Target: riboflavin synthase from Bacteria, shown as a sequence that may be one domain of the protein: MFTGIIKLIGNIKSIATLSDGLEVVISCKTDDLDMSIGDSISVNGVCSTVVAFNDTQFTVHYLQETLRVTTFHKMAVGDYVNLEPSLTLQTKLSGHYVSGHIDAVGCVMMLKKNDPWGVLTIKFDNKIAPYFIYKGSIAIDGISLTIAELTETELTCHIIPHTFEHTILQYYDIGNNVNIECDILGKYILKAVKHGVVGANNVTL
Starting binder, an 80-residue minibinder: GIEDAIAEIGEDFRAEAAEFLGTVDPDEPLSDDEIYELYKIMRKYFRKFIEENGEAALDPDVQEELYEKMAKVLAELLSQ

Predicted structure:
């Protein structure tokens, strides 16, 4: 479980093919992540289990399923990644609940840095449109953002300078693919609203 | 135990959600702003549950039970 408040930026140091996925080594100052073997770390919003680490890097394994449903099928050495350690009892829940399970891959359609805030517009497959809540939260590459504008195929977030400076948003270009996680609370609310109209017997994801 | 905590949060959520829905026109579909108000109430009680129940509340299965409980309560309120 994560908050969508990015702790650190790392970069892909190496990628090795495994029989059913990848071994990925990520360069970062691992002391800032307070990690242990078996811990979960969010990497661009993807829940990733630490299999090895030292002071300057950690290693994760991704199954082929994870590669297929995230931006990681096009991962390259040198890419920057957002990093967030999993919640502890001492963690403040400042963003929103972020599971680390990606719902879809979206595409950057507009990115502007404006004072006092920037603008980020993401195109998405309309299959996930029913799970967005106007003014609600969303995770983009693991970053907790607020939806300012929403259509059937695009959403827009307003971005404060701090978020640009402390996340990989500073490295985004138009056409970049991004991981999208819908707010789980939004999914449950919108499902309950649908069932409330026709009957309230079962609510499932 | 954690099951009692889930039930208690579900009843607290019910009370606040019902109070809010009492201000809404029952003959009209919920607006985007009304859905956002319900989203804020559910988020409030999710955060309260996490803050009050320590390490047990960090279990994904426990969290899913909480989401299902609150969604079921909301669906029941909306079907009345």
């Amino acid at each position: 479980m994560f908050t969508g408040i990015i702790k650190l930026i790392g970069n892909i140091k190496s990628i090795a093919t495994l029989s059913d996925g990848l071994e990925v080594v990520i360069s970062c100052k691992t002391d800032d992540l307070d990690m242990s073997i078996g811990d979960s770390i969010s990497v661009n919003g993807v829940c990733s289990t630490v299999v090895a680490f030292n002071d300057t890097q950690f290693t994760v394994h991704y199954l082929q399923e994870t590669l297929r449903v995230t931006t990681f099928h096009k991962m390259a050495v040198g890419d920057y990644v957002n990093l967030e350690p999993s919640l502890t009892l001492q963690t403040k829940l400042s963003g929103h609940y972020v599971s680390g399970h990606i719902d879809a891959v979206g595409c950057v359609m507009m990115l502007k840095k404006n004072d006092p805030w920037g603008v980020l517009t993401i195109k998405f497959d309309n299959k996930i449109a029913p799970y967005f809540i106007y003014k609600g939260s969303i995770a983009i590459d693991g970053i907790s953002l607020t939806i300012a504008e929403l259509t059937e195929t695009e959403l827009t977030c307003h971005i404060i300078p701090h978020t640009f400076e402390h996340t990989i948003l500073q490295y985004y270009d138009i056409g970049n693919n991004v991981n999208i996680e819908c707010d789980i609370l939004g999914k449950y609310i919108l499902k309950a609203v649908k069932h409330g109209v026709v009957g309230a017997n079962n609510v499932t994801l | 135990g954690i099951e009692d905590a889930i039930a208690e949060i579900g009843e607290d959520f019910r009370a606040e959600a019902a109070e809010f829905l009492g201000t809404v026109d029952p003959d009209e579909p919920l607006s985007d702003d009304e859905i956002y108000e319900l989203y804020k109430i559910m988020r409030k009680y999710f955060r309260k549950f996490i803050e009050e129940n320590g390490e047990a509340a960090l279990d994904p299965d426990v969290q899913e039970e909480l989401y299902e409980k609150m969604a079921k309560v909301l669906a029941e309120l909306l079907s009345q």
The structures here are computed, and so is every effect, each judged by comparing how well a structure prediction model rates the interfaces; nothing was measured in the laboratory.

### Round 1: D33L/E68I/A75T

This triple mutant is predicted to bind about as tightly as the starting design, so the baseline stays as it is. Asp33, on the binder's second helix, forms a salt bridge with the target's Lys135; Leu33 gives that up and rests against Tyr134 and Lys135 instead. On the third helix, residue 68 touches the target's Tyr188 both as glutamate and as isoleucine, while residue 75 trades Ala192 for Gly196 when alanine becomes threonine. The new nonpolar contact at position 33 may offset the lost charge pairing, but with three changes made together, the separate contributions stay hidden.

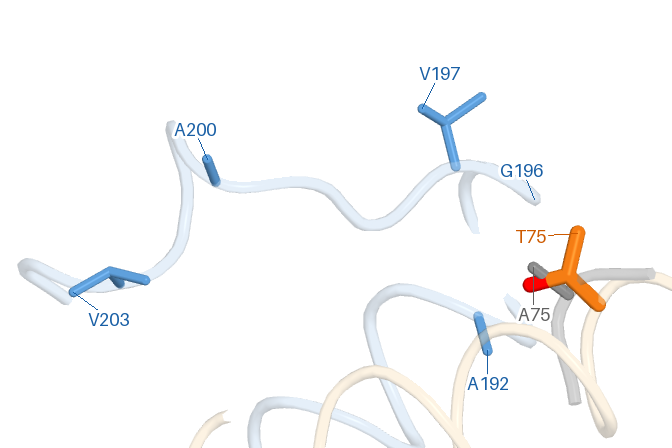
Close-up of A75T, with the old side chain in gray, the new one in orange and the target's residues, including Ala192, Gly196 and Ala200, in blue. Only one of the repeated predictions is pictured each time, with dashes for its possible hydrogen bonds; the text goes by what most predictions agree on, which may be fewer bonds.

### Round 2: I35L/Y39F/E64T

Again there is no real change in predicted binding, and the baseline is kept. Ile35 and Tyr39 both lie on the second helix. Leu35 keeps its predecessor's contact with the target's Leu190. Tyr39 sits among Ile133, Gly136, Asp183, Leu185 and Ile189 of the target, with hydrogen bonds to Ser137 and Asp183; Phe39 keeps all the packing and loses the bonds. Residue 64, on the third helix, has only a slight contact with Tyr188 before and after. The likely lesson is that the aromatic ring at position 39 matters more than its hydroxyl, though the other two mutations could be masking a small cost.

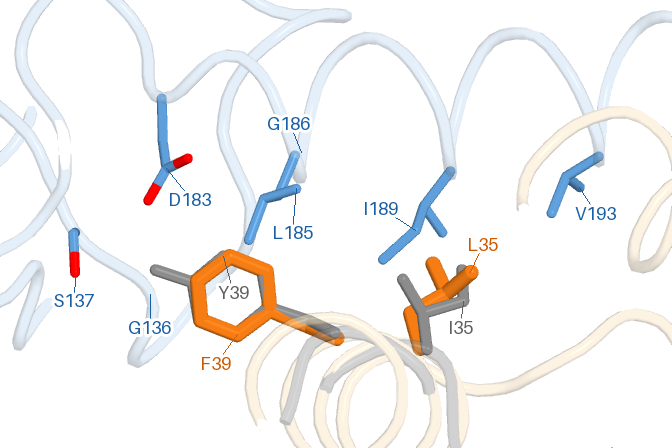
Close-up of Y39F and I35L beside the target's Gly136, Ser137, Asp183, Leu185 and Ile189.

### Round 3: Y36V

With this single mutation the binder is predicted to bind more weakly, and the baseline does not move. Tyr36 lies on the second helix, against the target's Lys135. Valine still reaches that lysine, and Tyr39 nearby even picks up a contact with Gly186. What valine lacks is size and an aromatic ring, so the probable reason is that it covers Lys135 less well than tyrosine does.

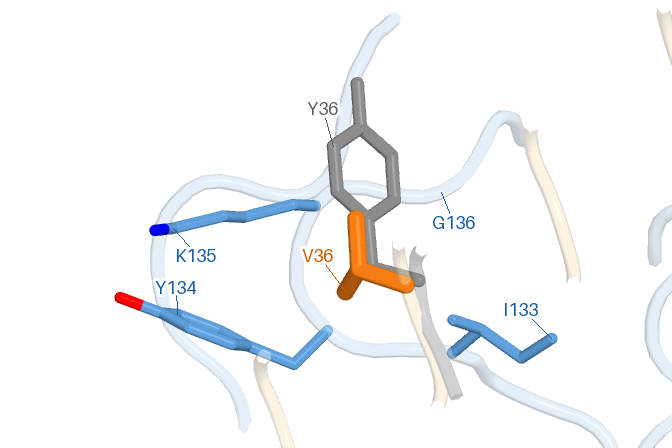
Close-up of Y36V with the target's Ile133, Tyr134, Lys135 and Gly136.

### Round 4: Y36D

Aspartate at the same position is predicted to bind far more weakly than the baseline, which is retained. On charge alone one might expect the opposite, since Asp36 is negative and still touches the positively charged Lys135. Elsewhere, the binder's Phe46 gains Leu185 and Ile50 gains Tyr97, while Tyr67 loses Tyr97. Taken with the valine result, this suggests that position 36 depends on a large side chain, and that a small charged one cannot make up for the missing bulk.

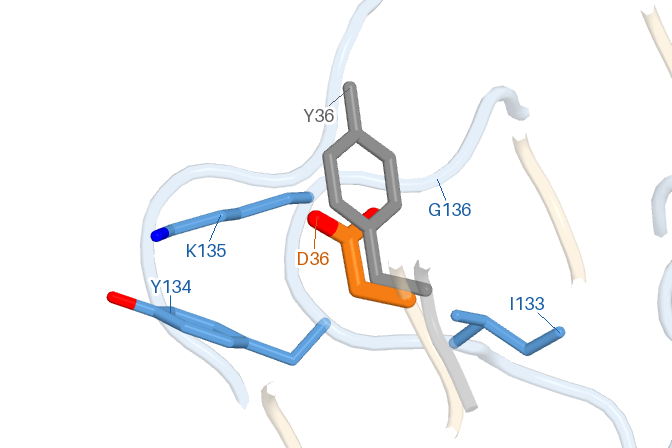
Close-up of Y36D with the target's Ile133, Tyr134, Lys135 and Gly136.

### Round 5: R43E

Reversing the charge at position 43 leaves predicted binding about level with the baseline, and the mutation is not carried forward. Arg43 is on the second helix and lies against the target's Leu185, a contact that Glu43 keeps. Nearby, Tyr39 gains Gly186 and loses one of its hydrogen bonds to Ser137. Leucine carries no charge, which may be why the sign of the charge on its neighbor counts for little here.

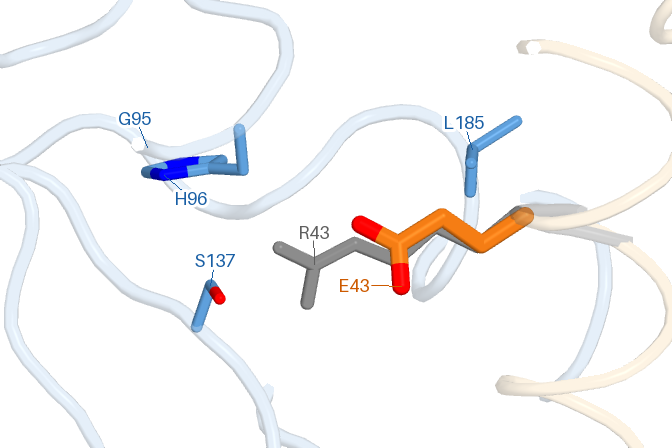
Close-up of R43E with the target's Gly95, His96, Ser137 and Leu185.

### Round 6: S79V

This mutation, close to the end of the third helix, also makes no real difference to predicted binding, and the baseline stands. Ser79 has only marginal contact with the target's Gly196 and Ala200. Valine is larger and less polar, yet it stays marginal at Gly196 and no longer meets Ala200. A side chain at the rim of the interface probably has little to gain from extra nonpolar surface unless it finds something to cover.

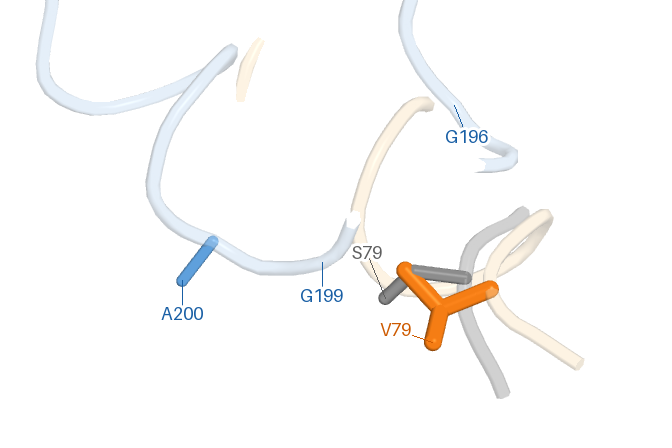
Close-up of S79V with the target's Gly196, Gly199 and Ala200.

### Round 7: D33N/E64K/E76M

Together these three mutations are predicted to bind about as tightly as the baseline, which is kept. Asn33 cannot form the salt bridge that Asp33 makes with Lys135, and it only grazes that lysine and Tyr134. Lys64 is as marginal at Tyr188 as Glu64 was, and Met76, on the third helix, finds only a slight contact with Ala200 where glutamate had none. Other parts of the interface shift: Tyr39 reaches Gly186 but loses a hydrogen bond to Ser137, Phe46 reaches Leu185, and Gln63 forms a hydrogen bond with Tyr97. This is the second combination to lose the salt bridge without a net penalty, so that bridge may be worth little, although its partners could be compensating.

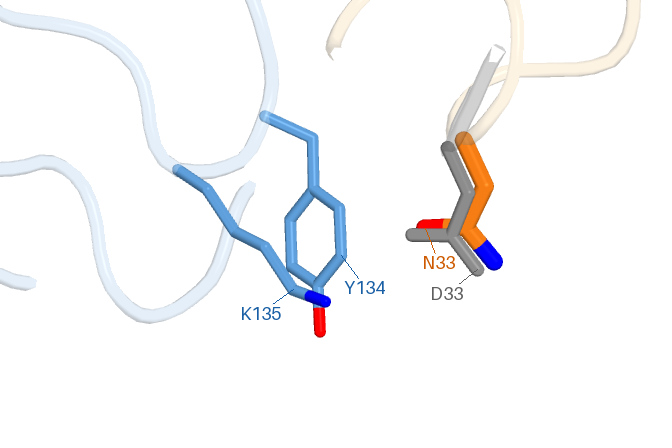
Close-up of D33N with the target's Tyr134 and Lys135.

### Round 8: I50L

Predicted binding is essentially unchanged, and isoleucine stays in the baseline. Residue 50 is on the second helix and has no steady contact with the target in either form. Isoleucine and leucine are also equal in size and both nonpolar, so a flat result is unsurprising.

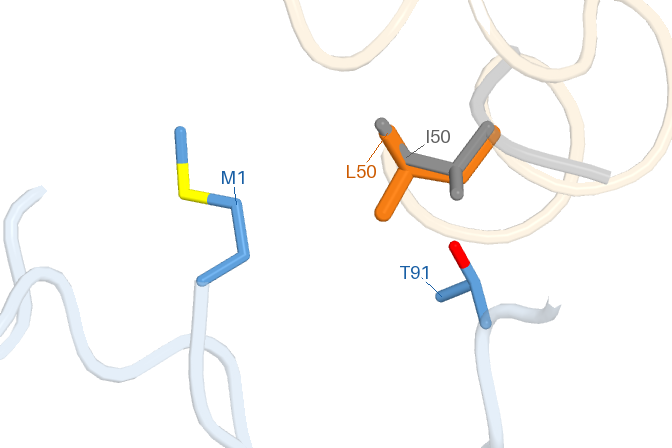
Close-up of I50L with the target's Met1 and Thr91.

### Round 9: Y67M

This mutation is predicted to bind more tightly, and Met67 becomes part of the baseline. Tyr67, on the third helix, touches the target's Tyr97, Ile184, Leu185 and Tyr188. Methionine keeps the last three and gives up Tyr97, which instead receives a hydrogen bond from the binder's Gln63. Tyr39 also gains Gly186, and Phe46 gains Leu185. Those same three gains appeared in round 7 without an improvement, so they are not a sufficient explanation. A plausible reason is that methionine, flexible and nonpolar, suits the mostly nonpolar surroundings of Ile184 and Leu185.

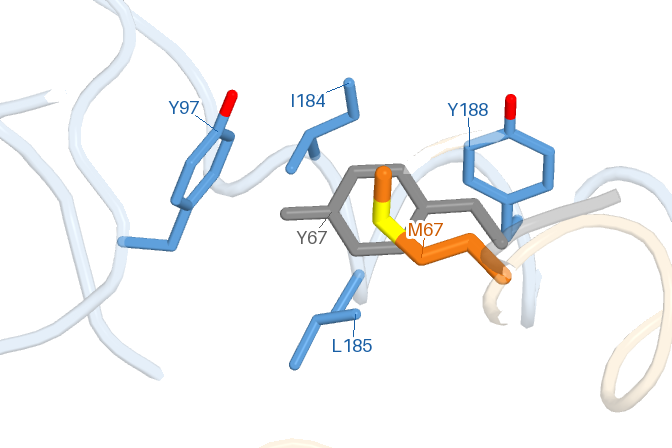
Close-up of Y67M with the target's Tyr97, Ile184, Leu185 and Tyr188.

### Round 10: Y36F/Y39A/R47F

Tested on the Met67 baseline, this trio is predicted to bind far more weakly and is dropped. Phe36 keeps Lys135 and adds Gly136. Phe47, also on the second helix, gives up arginine's hydrogen bonds to the backbone of Leu93 and Gly95 but covers Leu93, Gly95 and His96. The striking loss is at position 39, where alanine keeps only faint contact with Ile133 and Ile189, and tyrosine's hydrogen bonds to Ser137 and Asp183 vanish. A new salt bridge from Arg43 to Asp183 does not rescue the design. The cavity left by so small a side chain is the likeliest cause, though this round alone cannot prove it.

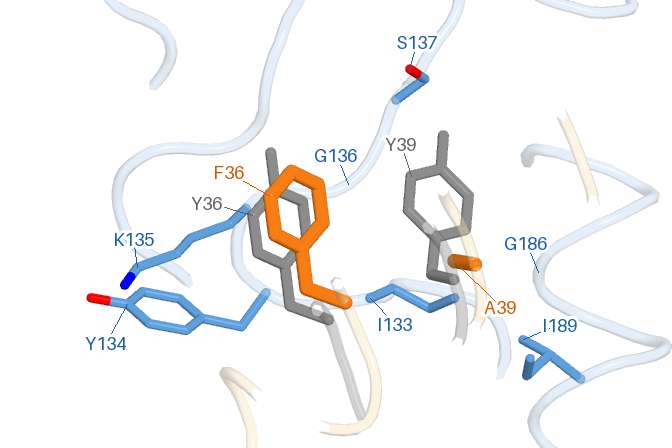
Close-up of Y39A and Y36F with the target's Ile133, Lys135, Gly136, Ser137, Gly186 and Ile189.

### Round 11: R47F

On its own, this mutation is predicted to bind about as tightly as the baseline, and arginine stays for now. Phe47 loses the hydrogen bonds to the backbone of the target's Leu93 and Gly95, keeps Leu93 and adds His96, which Arg43 now touches too. Nonpolar and aromatic contact seems to stand in for the lost polar bonds. The result also makes R47F an unlikely culprit for the large loss in round 10.

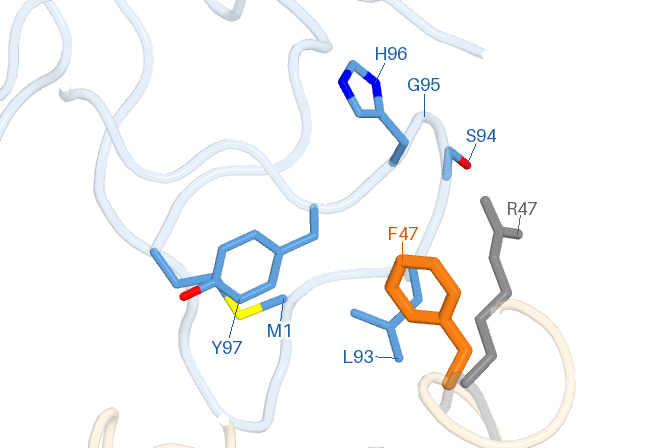
Close-up of R47F with the target's Met1, Leu93, Ser94, Gly95, His96 and Tyr97.

### Round 12: F46Y/R47L/E64D

This combination is predicted to bind more weakly, so none of it is adopted. Tyr46, on the second helix, still touches the target's Tyr97 and Leu185. Leu47 keeps Leu93 but loses arginine's backbone hydrogen bonds, and Asp64 loses the slight contact with Tyr188. Hydrogen bonds from Arg43 to Ser137 and from Gln63 to Tyr97 disappear as well. Phe47 loses the same backbone bonds at no net cost, so their absence is not enough to explain the drop. Leucine's smaller reach or the hydroxyl added at position 46 may contribute, but the contacts do not settle which.

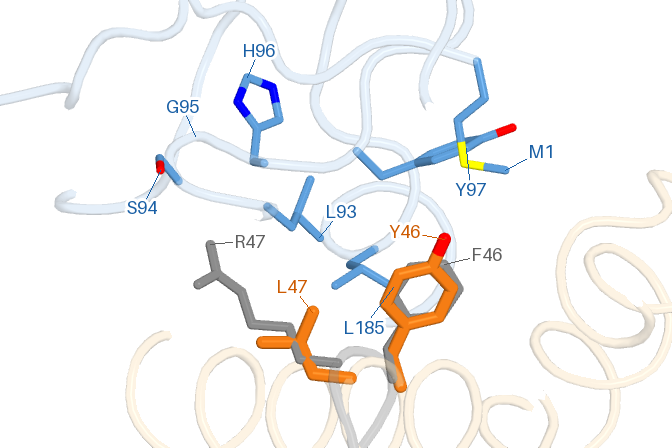
Close-up of F46Y and R47L with the target's Met1, Leu93, Gly95, His96, Tyr97 and Leu185.

### Round 13: D12K/R47F/A71Y

These three mutations together are predicted to bind more tightly, and all three enter the baseline. Residue 12, on the first helix, has no steady target contact before or after. Phe47 now reaches Met1 as well as Leu93 and His96. On the third helix, Ala71 touches only Tyr188, whereas Tyr71 spreads over Tyr188, Lys191 and Ala192. Smaller shifts accompany this, including new contacts from Ile35 to Val193 and from Met42 to Tyr188. Since R47F alone is neutral, the larger surface of Tyr71 is the leading candidate for the gain, but A71Y is never tested by itself and a joint effect remains possible.

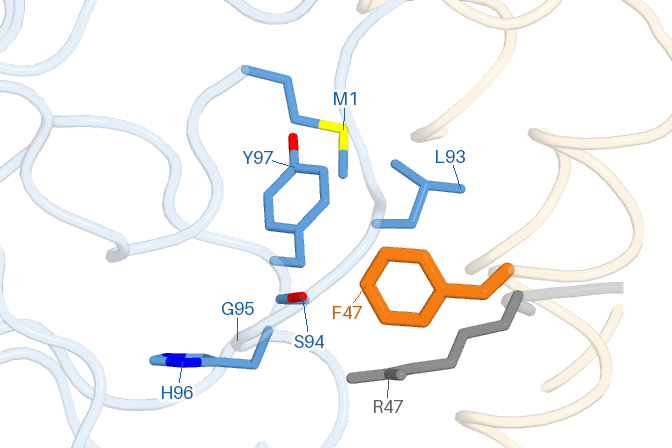
Close-up of R47F with the target's Met1, Leu93, Ser94, Gly95, His96 and Tyr97.

### Round 14: K72N

Predicted binding stays level with the new baseline, which keeps its lysine. Residue 72 is on the third helix, next to Tyr71 in sequence, but neither lysine nor asparagine has a steady contact with the target. With nothing there to gain or lose, a neutral result makes sense.

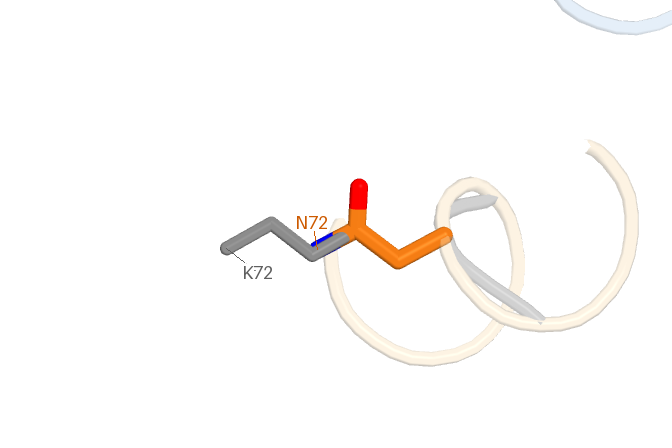
Close-up of K72N, where no target residue is close enough to be drawn.

### Round 15: V24S/Y39L/K72N

This trio too is predicted to bind about as tightly as the baseline, and it is not carried forward. Ser24, in a loop, and Asn72 make no steady target contact, just like the residues they replace. Leu39 keeps Ile133 and Leu185 but loses Gly136, Asp183, Gly186 and the hydrogen bonds to Ser137 and Asp183. Its neighbors adjust: Ile35 moves from Val193 to Ile133 and Leu190, Leu38 gains Ile189, and Arg43 loses Gly95 and His96. Leucine is probably large and nonpolar enough to fill much of the space that alanine leaves open.

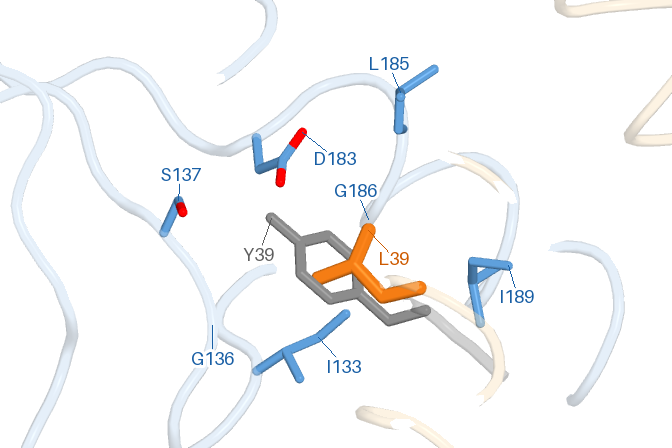
Close-up of Y39L with the target's Ile133, Gly136, Ser137, Asp183, Leu185, Gly186 and Ile189.

### The final design

The best design overall is the one from round 13, carrying D12K, R47F, Y67M and A71Y, and it is predicted to bind far more tightly than the start: GIEDAIAEIGEKFRAEAAEFLGTVDPDEPLSDDEIYELYKIMRKYFFKFIEENGEAALDPDVQEELMEKMYKVLAELLSQ

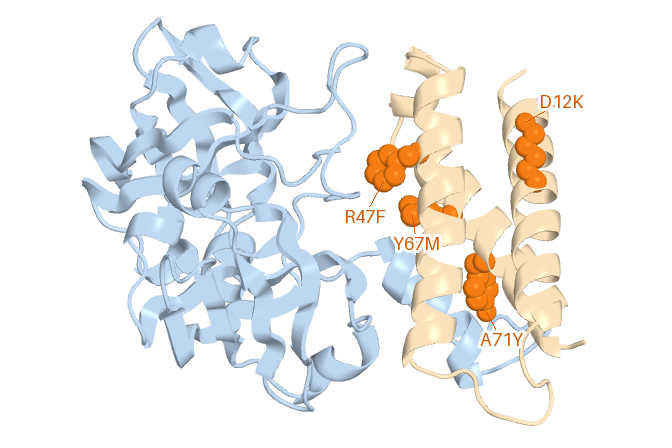
The whole final complex, with the target in pale blue, the binder in pale orange and the side chains that differ from the start as orange spheres.

### What this target wants from a binder

The predictions favor a binder that lays two helices across a largely nonpolar surface and fills it with sizeable side chains. On the second helix, position 36 calls for tyrosine against Lys135: valine costs binding and aspartate costs much more, while phenylalanine is seen only in a failing combination. Position 39 needs bulk. Phenylalanine and leucine are tolerated in mixed rounds, whereas the one combination containing alanine fares far worse, so the hydrogen bonds there look less important than the filled space. Position 47 accepts arginine or phenylalanine beside Leu93 and His96; leucine is doubtful, having appeared only in a losing trio.

On the third helix, position 67 favors methionine near Ile184 and Leu185, the clearest single gain. Position 71 probably favors tyrosine, which covers Tyr188, Lys191 and Ala192, though its benefit is not isolated.

The salt bridge from position 33 to Lys135 appears dispensable, and the charge at position 43 made little difference in the starting design. Changes at positions with little or no target contact, such as 50, 72 and 79, are predicted to do little. What to avoid above all is a small or charged residue at position 36, and a side chain as small as alanine at position 39.